# Side-chain swaps in a minibinder against a phosphonate ABC transporter ATP-binding protein

The target was a phosphonate ABC transporter ATP-binding protein from the Asgard group, possibly a single domain of it, and the starting design was a 63-residue minibinder. All structures and binding changes described here were computed, and none was measured in the laboratory.

Target sequence: MNELKSGVLFLLVGNSGSGKDTLLKWAMTHWPKDIPPLYVPRRIITRPPSPDTEDYISASPEEFKDREGQGEFVLRWRSYDIDYGVPKNITEYLEKGLSVIVNVSRQIIEDTRKKISNVKVIFIQVPLSILSDRLKKRGREGDSGIERRLLRAELNENQPEADFIVENSGTVEEGGKQLLNALVQGIRGT

Starting design: QELSPEDKELYERAFEVLKKKYPFFSEHIPEIYAEGDDIIVDFPEINGKFILSKKKLEALLKE

The binder's third strand lay along a target strand, with Asn47 and Lys49 forming backbone hydrogen bonds to target Arg42 and Val40. Binder Tyr22, Phe24, Phe25, Ile46, Phe50 and Leu52 covered a largely nonpolar surface comprising target Pro36 to Tyr39, Tyr93 and Leu98. Binder Glu27, Asp42 and Lys49 formed salt bridges with target Lys96, Arg42 and Asp55, respectively.

Each variant was built on, and compared with, the best design up to that point, called the reference.

## 1. Asp38Leu/Asp42Glu

When Asp38Leu/Asp42Glu was modeled, the complex was about as stable as before, and the reference stood. On the binder's second strand, Leu38 traded a hydrogen bond to target Thr29 for nonpolar contact with Thr29 and Lys25. The longer Glu42 retained the salt bridge to target Arg42.

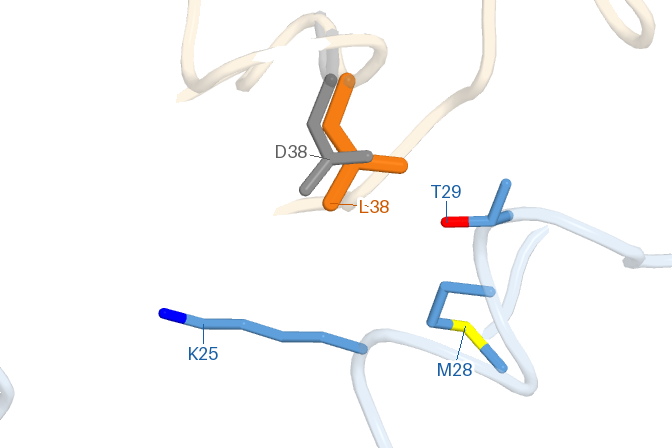
Asp38Leu near target Lys25, Met28 and Thr29, with the old side chain gray, the new one orange and target residues blue. Dashes in these pictures mark polar contacts in a single prediction; some don't hold up in repeat predictions, and the text doesn't count them.

## 2. Asn47Gly

Asn47Gly was predicted to help binding and became the reference. Glycine kept the third strand's backbone bond to target Arg42 but gave up contact with Ile57, while binder Ile46 lost a backbone bond to target Tyr39. These losses did not explain the gain, although glycine's flexibility may have eased strand pairing.

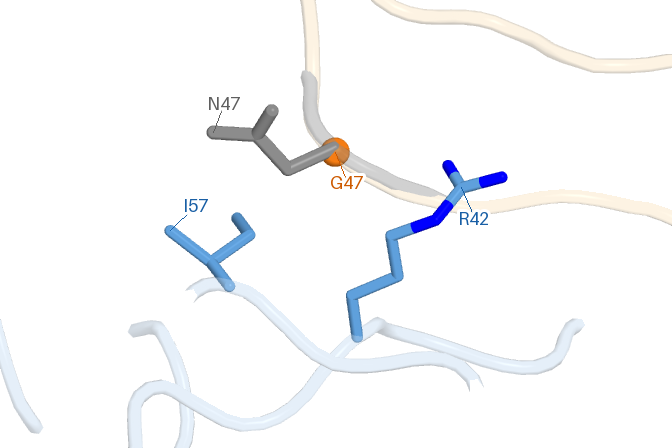
Asn47Gly beside target Arg42 and Ile57.

## 3. Phe24Tyr/Leu52Ile

The Phe24Tyr/Leu52Ile variant was predicted to bind far less tightly than the reference and was dropped. It could not be placed reliably on the target. Phe24, in the binder's second helix, had rested against target Tyr39, Tyr93 and Leu98, and Leu52 against Pro37. An added hydroxyl or altered branching could have disturbed this nonpolar fit.

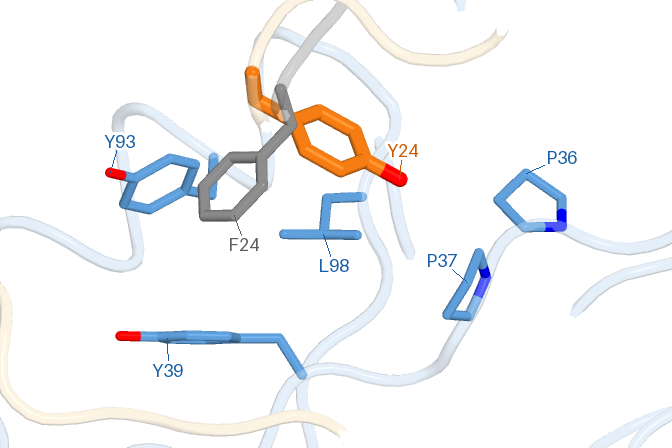
Phe24Tyr among target Pro37, Tyr39, Tyr93 and Leu98.

## 4. Asp37Thr/Ile51Trp

With Asp37Thr/Ile51Trp in place, the binder appeared to match the reference in predicted binding, and neither swap was kept. Trp51, on the third strand, retained contact with target Met28 and reached Val40, while loop residue Thr37 only grazed target Thr29. Binder Asp38 exchanged the salt bridge it had acquired with target Lys25 for a hydrogen bond to Thr29.

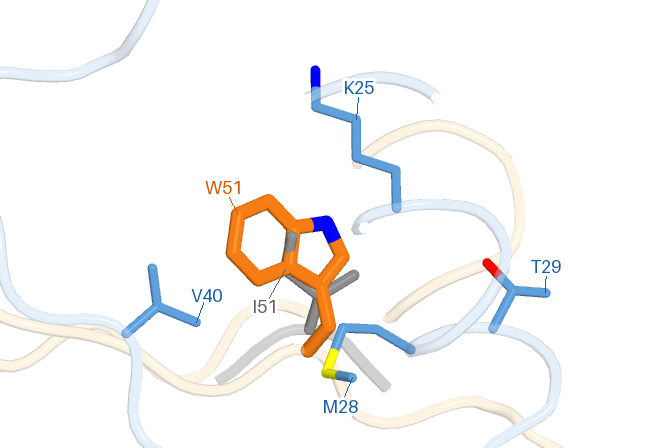
Ile51Trp near target Lys25, Met28, Thr29 and Val40.

## 5. Phe50Tyr/Glu63Leu

Once Phe50Tyr/Glu63Leu was in the sequence, predicted affinity was far lower, and the pair was discarded. No dependable binding mode emerged. Third-strand Phe50 had nestled among target Pro37, Leu38, Tyr39 and Leu98, whereas terminal Glu63 had merely brushed Lys33. Burying a hydroxyl was the likelier problem, though it was not tested alone.

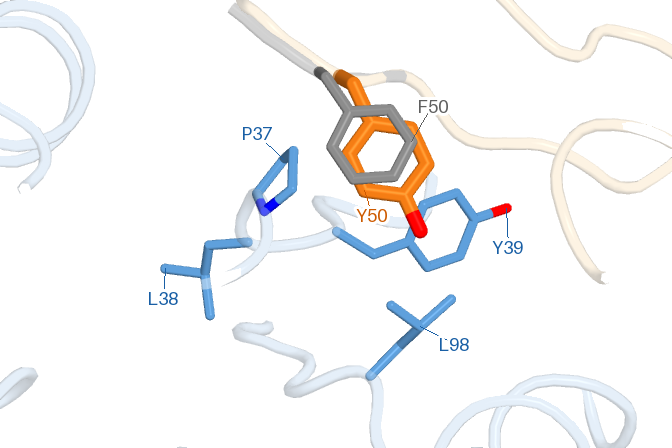
Phe50Tyr among target Pro37, Leu38, Tyr39 and Leu98.

## 6. Phe50Trp/Leu52Ala

Once Phe50Trp/Leu52Ala was made, the binder was expected to grip far more loosely, so the reference remained. Its position on the target was uncertain. Both original side chains had touched target Pro37, and enlarging one while truncating the other plausibly spoiled the fit around that ring.

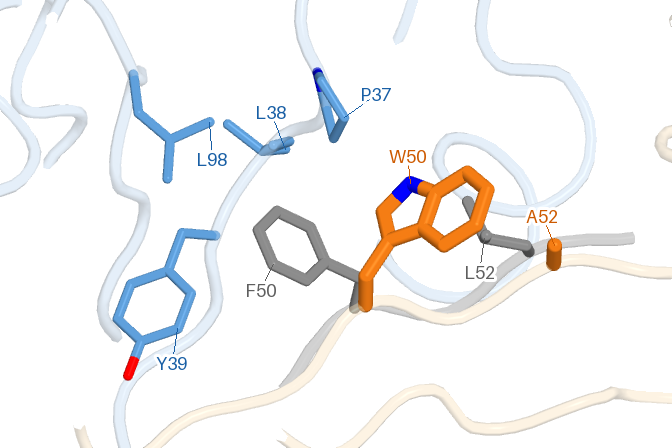
Phe50Trp/Leu52Ala beside target Pro37, Leu38, Tyr39 and Leu98.

## 7. Lys21Val/Phe25Arg/Ile46Val/Lys49Ala

When Lys21Val/Phe25Arg/Ile46Val/Lys49Ala was modeled, the complex was greatly destabilized, and the set was rejected. No trustworthy arrangement was found. The swaps put a charge where Phe25 had met target Pro37, shortened the side chain contacting Tyr39 and Tyr93, and removed Lys49's partner charge for target Asp55. Lys21 had only skimmed target Lys33. Their effects could not be separated.

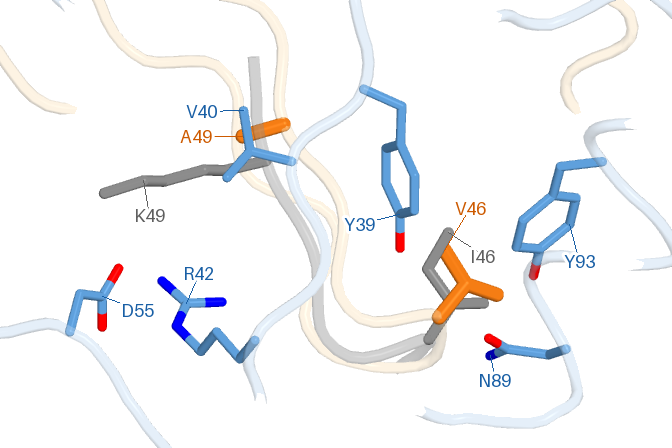
Lys49Ala and Ile46Val, laid onto the earlier pose, near target Tyr39, Arg42, Asp55 and Tyr93.

## 8. Tyr33Trp/Phe50Met/Ile51Ala/Glu63Asn

Tyr33Trp/Phe50Met/Ile51Ala/Glu63Asn was predicted to hurt binding severely and was not retained. The variant lacked a credible docked position. Binder Tyr33 and Glu63 had been marginal to the interface, so suspicion fell on losing the Phe50 ring and the Ile51 contact with target Met28.

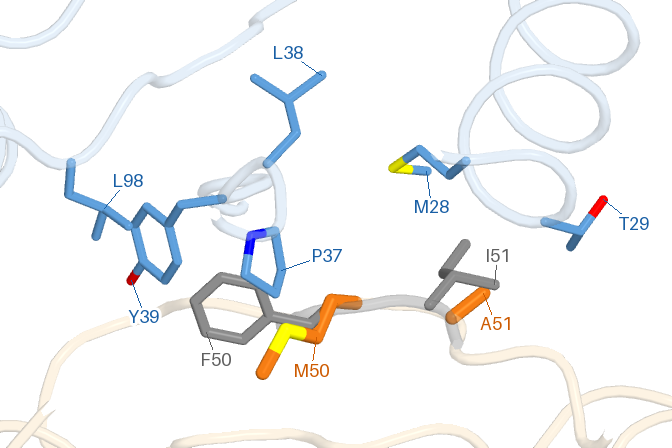
Phe50Met and Ile51Ala, laid onto the earlier pose, near target Met28, Pro37, Tyr39 and Leu98.

## 9. Glu27Arg/Asp38Ser/Leu52Ala/Ser53Ala

The Glu27Arg/Asp38Ser/Leu52Ala/Ser53Ala variant bound less tightly in the model and was set aside. Salt bridges to target Lys96 and Lys25 disappeared, as did Ser53's hydrogen bond to the target Thr29 backbone. The binder shifted, with Tyr22, Phe25 and residue 52 all leaving target Pro37. Uncovering that proline may have contributed.

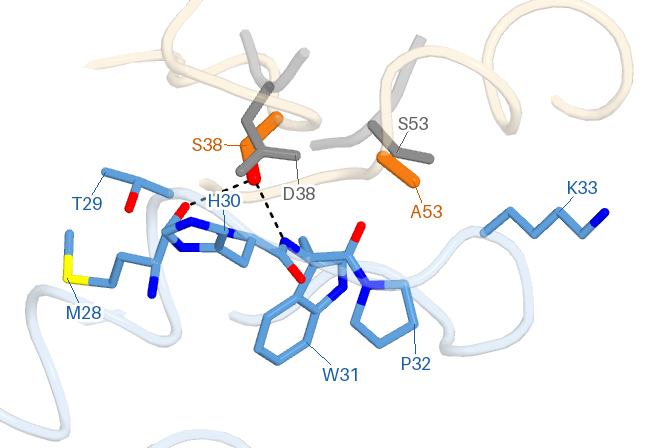
Asp38Ser and Ser53Ala near target Met28 to Lys33, with the old binder laid onto the new pose.

## 10. Ile51Leu

With Ile51Leu in place, the binder was predicted to underperform the reference, and isoleucine was kept. Leucine touched target Lys25 as well as Met28, and binder Asp38 lost its bridge to Lys25. Variant 4 had lost that bridge without a net penalty, so the contacts offered no clear explanation.

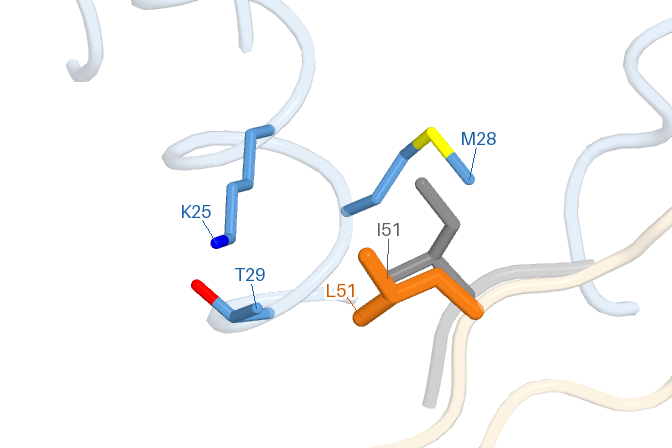
Ile51Leu beside target Lys25, Met28 and Thr29.

## 11. Asp38Ser/Lys49Phe

Once Asp38Ser/Lys49Phe was in the sequence, predicted affinity was higher, and this variant became the reference. Lys49 had paired with target Asp55 but sat near the like-charged Arg42. Phe49 kept the backbone bond to target Val40 and lay against Val40 and Arg42, while Ser38 gave up the Lys25 salt bridge. Nonpolar contact and relief of repulsion may have outweighed the lost ion pairs, though neither swap was isolated.

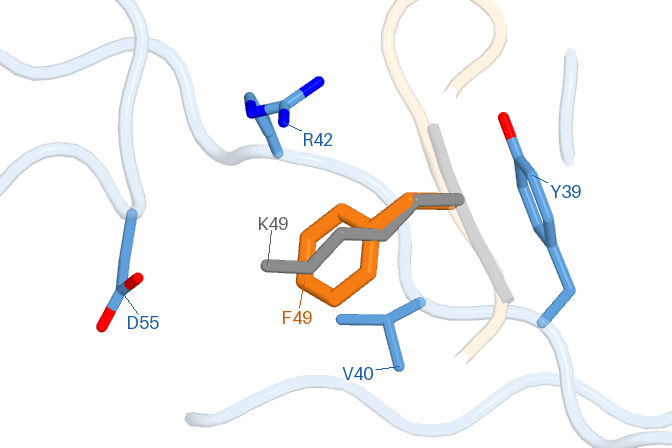
Lys49Phe near target Tyr39, Val40, Arg42 and Asp55.

## 12. Glu27Lys/His28Tyr/Phe43Tyr/Lys56Tyr

Once Glu27Lys/His28Tyr/Phe43Tyr/Lys56Tyr was made, the binder was expected to grip more tightly, and all four swaps were carried forward. In the third helix, Lys56 had met target His30 and the Trp31 backbone; Tyr56 instead spread across Trp31, Pro32, Lys33 and Pro37. Tyr28 settled against target Tyr93, which histidine had only grazed. Lys27 bridged to target Glu92 in place of Lys96, now a nearby like charge, and Tyr43 made no lasting contact. Broader aromatic coverage was a plausible shared cause.

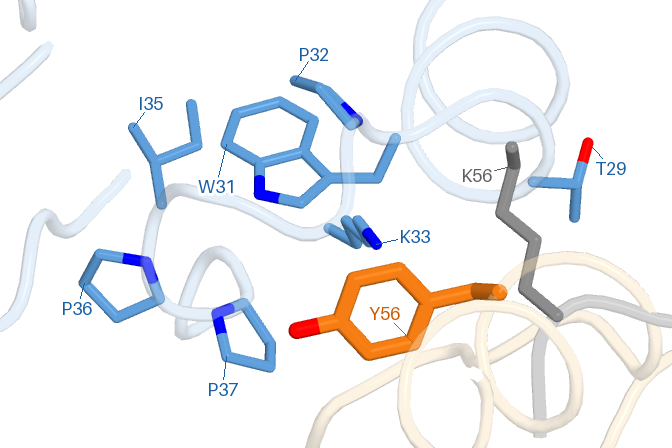
Lys56Tyr against target Trp31, Pro32, Lys33 and Pro37.

## 13. Phe25Leu/Ser38His/Gly47Trp/Tyr56Ser

When Phe25Leu/Ser38His/Gly47Trp/Tyr56Ser was modeled, the complex was destabilized, and the reference stood. Trp47 reached target Ile57, Pro87 and Asn89, and His38 hydrogen-bonded to Thr29 and the Lys25 backbone. These additions apparently failed to offset the losses: Leu25 and Ser56 both left target Pro37, and binder Lys27 and Tyr28 released Glu92 and Tyr93.

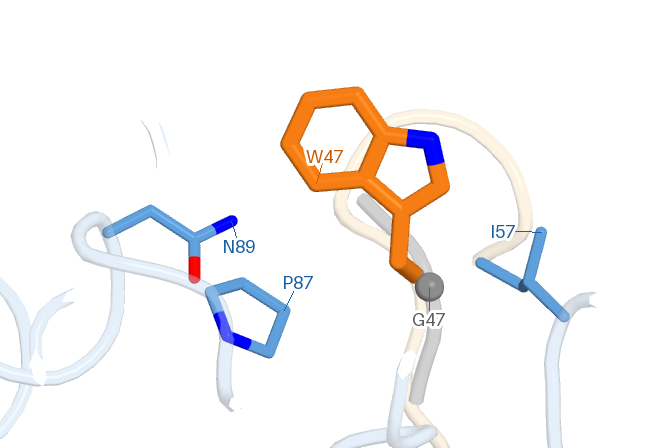
Gly47Trp near target Ile57, Pro87 and Asn89.

## 14. Ile46Leu/Gly47Tyr/Phe50Met/Ile51Phe

Ile46Leu/Gly47Tyr/Phe50Met/Ile51Phe was predicted to hurt binding greatly and was discarded. Tyr47 gained target Ile57 and Phe51 gained Lys25, but Met50 no longer reached Leu38 or Leu98. Binder Leu46 and Phe24 lost side-chain contact with target Tyr39, suggesting a loosened nonpolar center despite intact strand pairing.

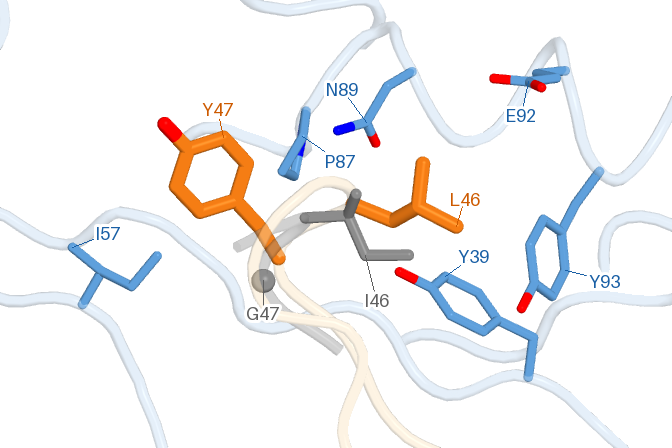
Gly47Tyr and Ile46Leu near target Tyr39, Ile57, Asn89 and Tyr93.

## 15. Lys21Arg/Asp42Glu/Phe49Tyr/Leu52Asn

The Lys21Arg/Asp42Glu/Phe49Tyr/Leu52Asn variant was computed to bind far less tightly and was dropped. Glu42 and Tyr49 reproduced the earlier contacts. Arg21 lost the hydrogen bond that lysine had formed with the target Lys33 backbone, and polar Asn52 scarcely reached Pro37, making these two the likelier causes.

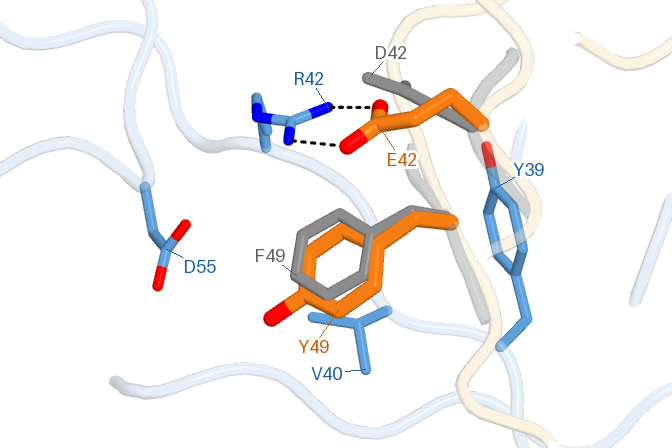
Phe49Tyr and Asp42Glu near target Val40, Arg42 and Asp55.

## 16. Phe50Trp

With Phe50Trp in place, predicted binding fell far short of the reference, and phenylalanine was retained. Tryptophan touched target Pro37 and Tyr39 but lost Leu38 and Leu98. Binder Phe24, Phe25 and Tyr28 also parted from target Tyr39, Pro37 and Tyr93, respectively. This lone swap suggested a pocket shaped closely to phenylalanine, consistent with the tyrosine and methionine variants.

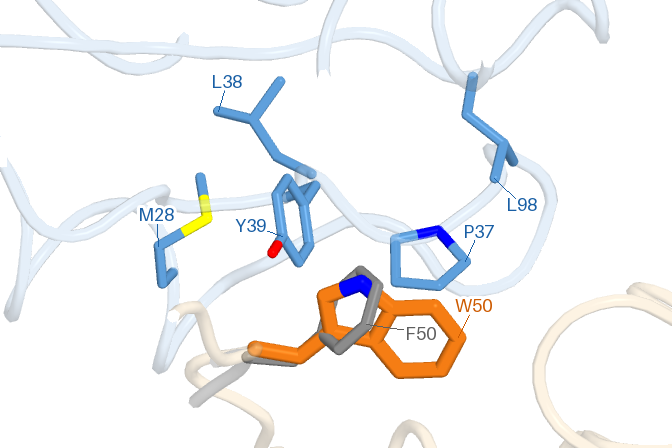
Phe50Trp among target Pro37, Leu38, Tyr39 and Leu98.

## 17. Ile51Phe/Tyr56Asp

Once Ile51Phe/Tyr56Asp was in the sequence, predicted affinity was much lower, and neither swap was kept. Phe51 added contact with target Lys25, but the short, charged Asp56 only brushed Thr29 and Trp31, abandoning the loop that tyrosine had covered. Binder Leu18, Phe24 and Tyr28 also lost contacts. Removing the Tyr56 ring was the more evident liability, though not isolated.

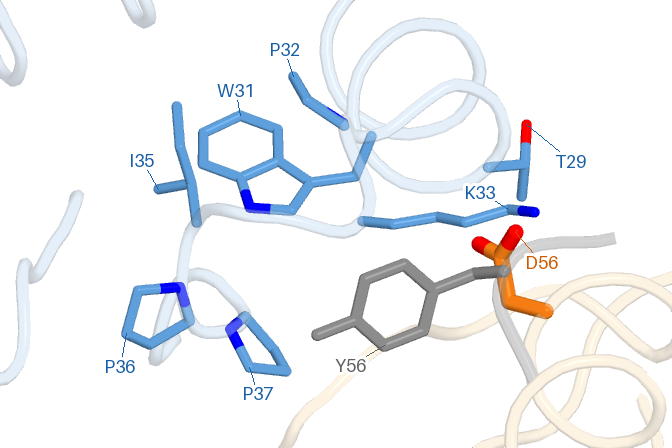
Tyr56Asp near target Thr29, Trp31, Pro32, Lys33 and Pro37.

## 18. Gly48Tyr

Once Gly48Tyr was made, the binder was expected to grip far more loosely, and glycine was kept. Tyrosine contacted target Tyr39, Pro41, Asn89, Ile90 and Tyr93, but the residue's backbone bond to Tyr39 vanished. Binder Ile46 lost Tyr39 and Asn89, and Tyr28 lost Tyr93. The ring probably acted as a wedge where the chains needed to approach closely.

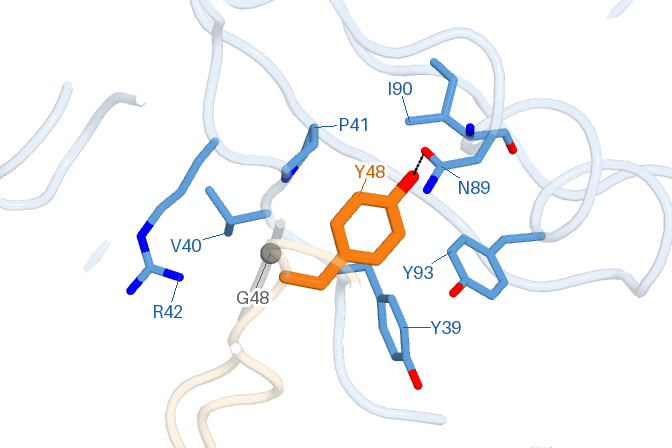
Gly48Tyr among target Tyr39, Pro41, Asn89, Ile90 and Tyr93.

## Final design and the target's preferences

The best design was variant 12, which carried Glu27Lys/His28Tyr/Asp38Ser/Phe43Tyr/Asn47Gly/Lys49Phe/Lys56Tyr. Its interface was modeled with confidence, and its predicted binding was far better than the starting design's.

Final sequence: QELSPEDKELYERAFEVLKKKYPFFSKYIPEIYAEGDSIIVDYPEIGGFFILSKKYLEALLKE

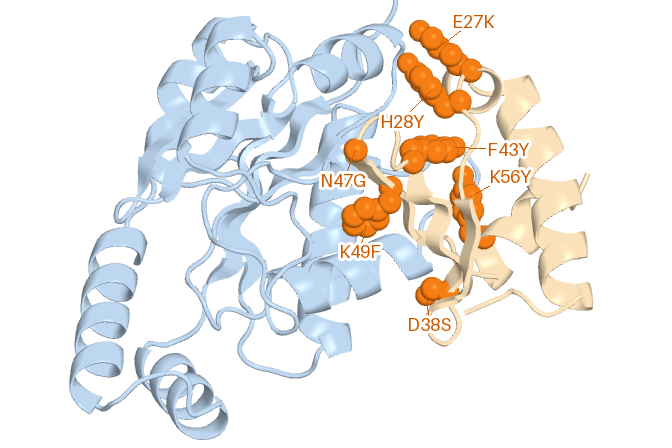
The final complex, with the target pale blue, the binder pale orange and side chains that differ from the start as orange spheres.

The predictions favored backbone pairing with target Tyr39, Val40 and Arg42, with glycine at binder positions 47 and 48. Beside it, they favored Phe50 in the pocket formed by target Pro37 to Tyr39 and Leu98, and isoleucine over leucine at binder position 51. Evidence from combined swaps supported nonpolar Phe24, Phe25, Ile46 and Leu52 around that pocket, and aromatic rings at binder positions 28, 49 and 56, facing target Tyr93, Val40 and Arg42, and the Trp31 to Pro37 loop, respectively.

Several peripheral salt bridges appeared replaceable. The changes to avoid, according to the predictions, were replacing Phe50, adding bulk at position 48, and putting small or polar side chains where the binder covered target Pro37.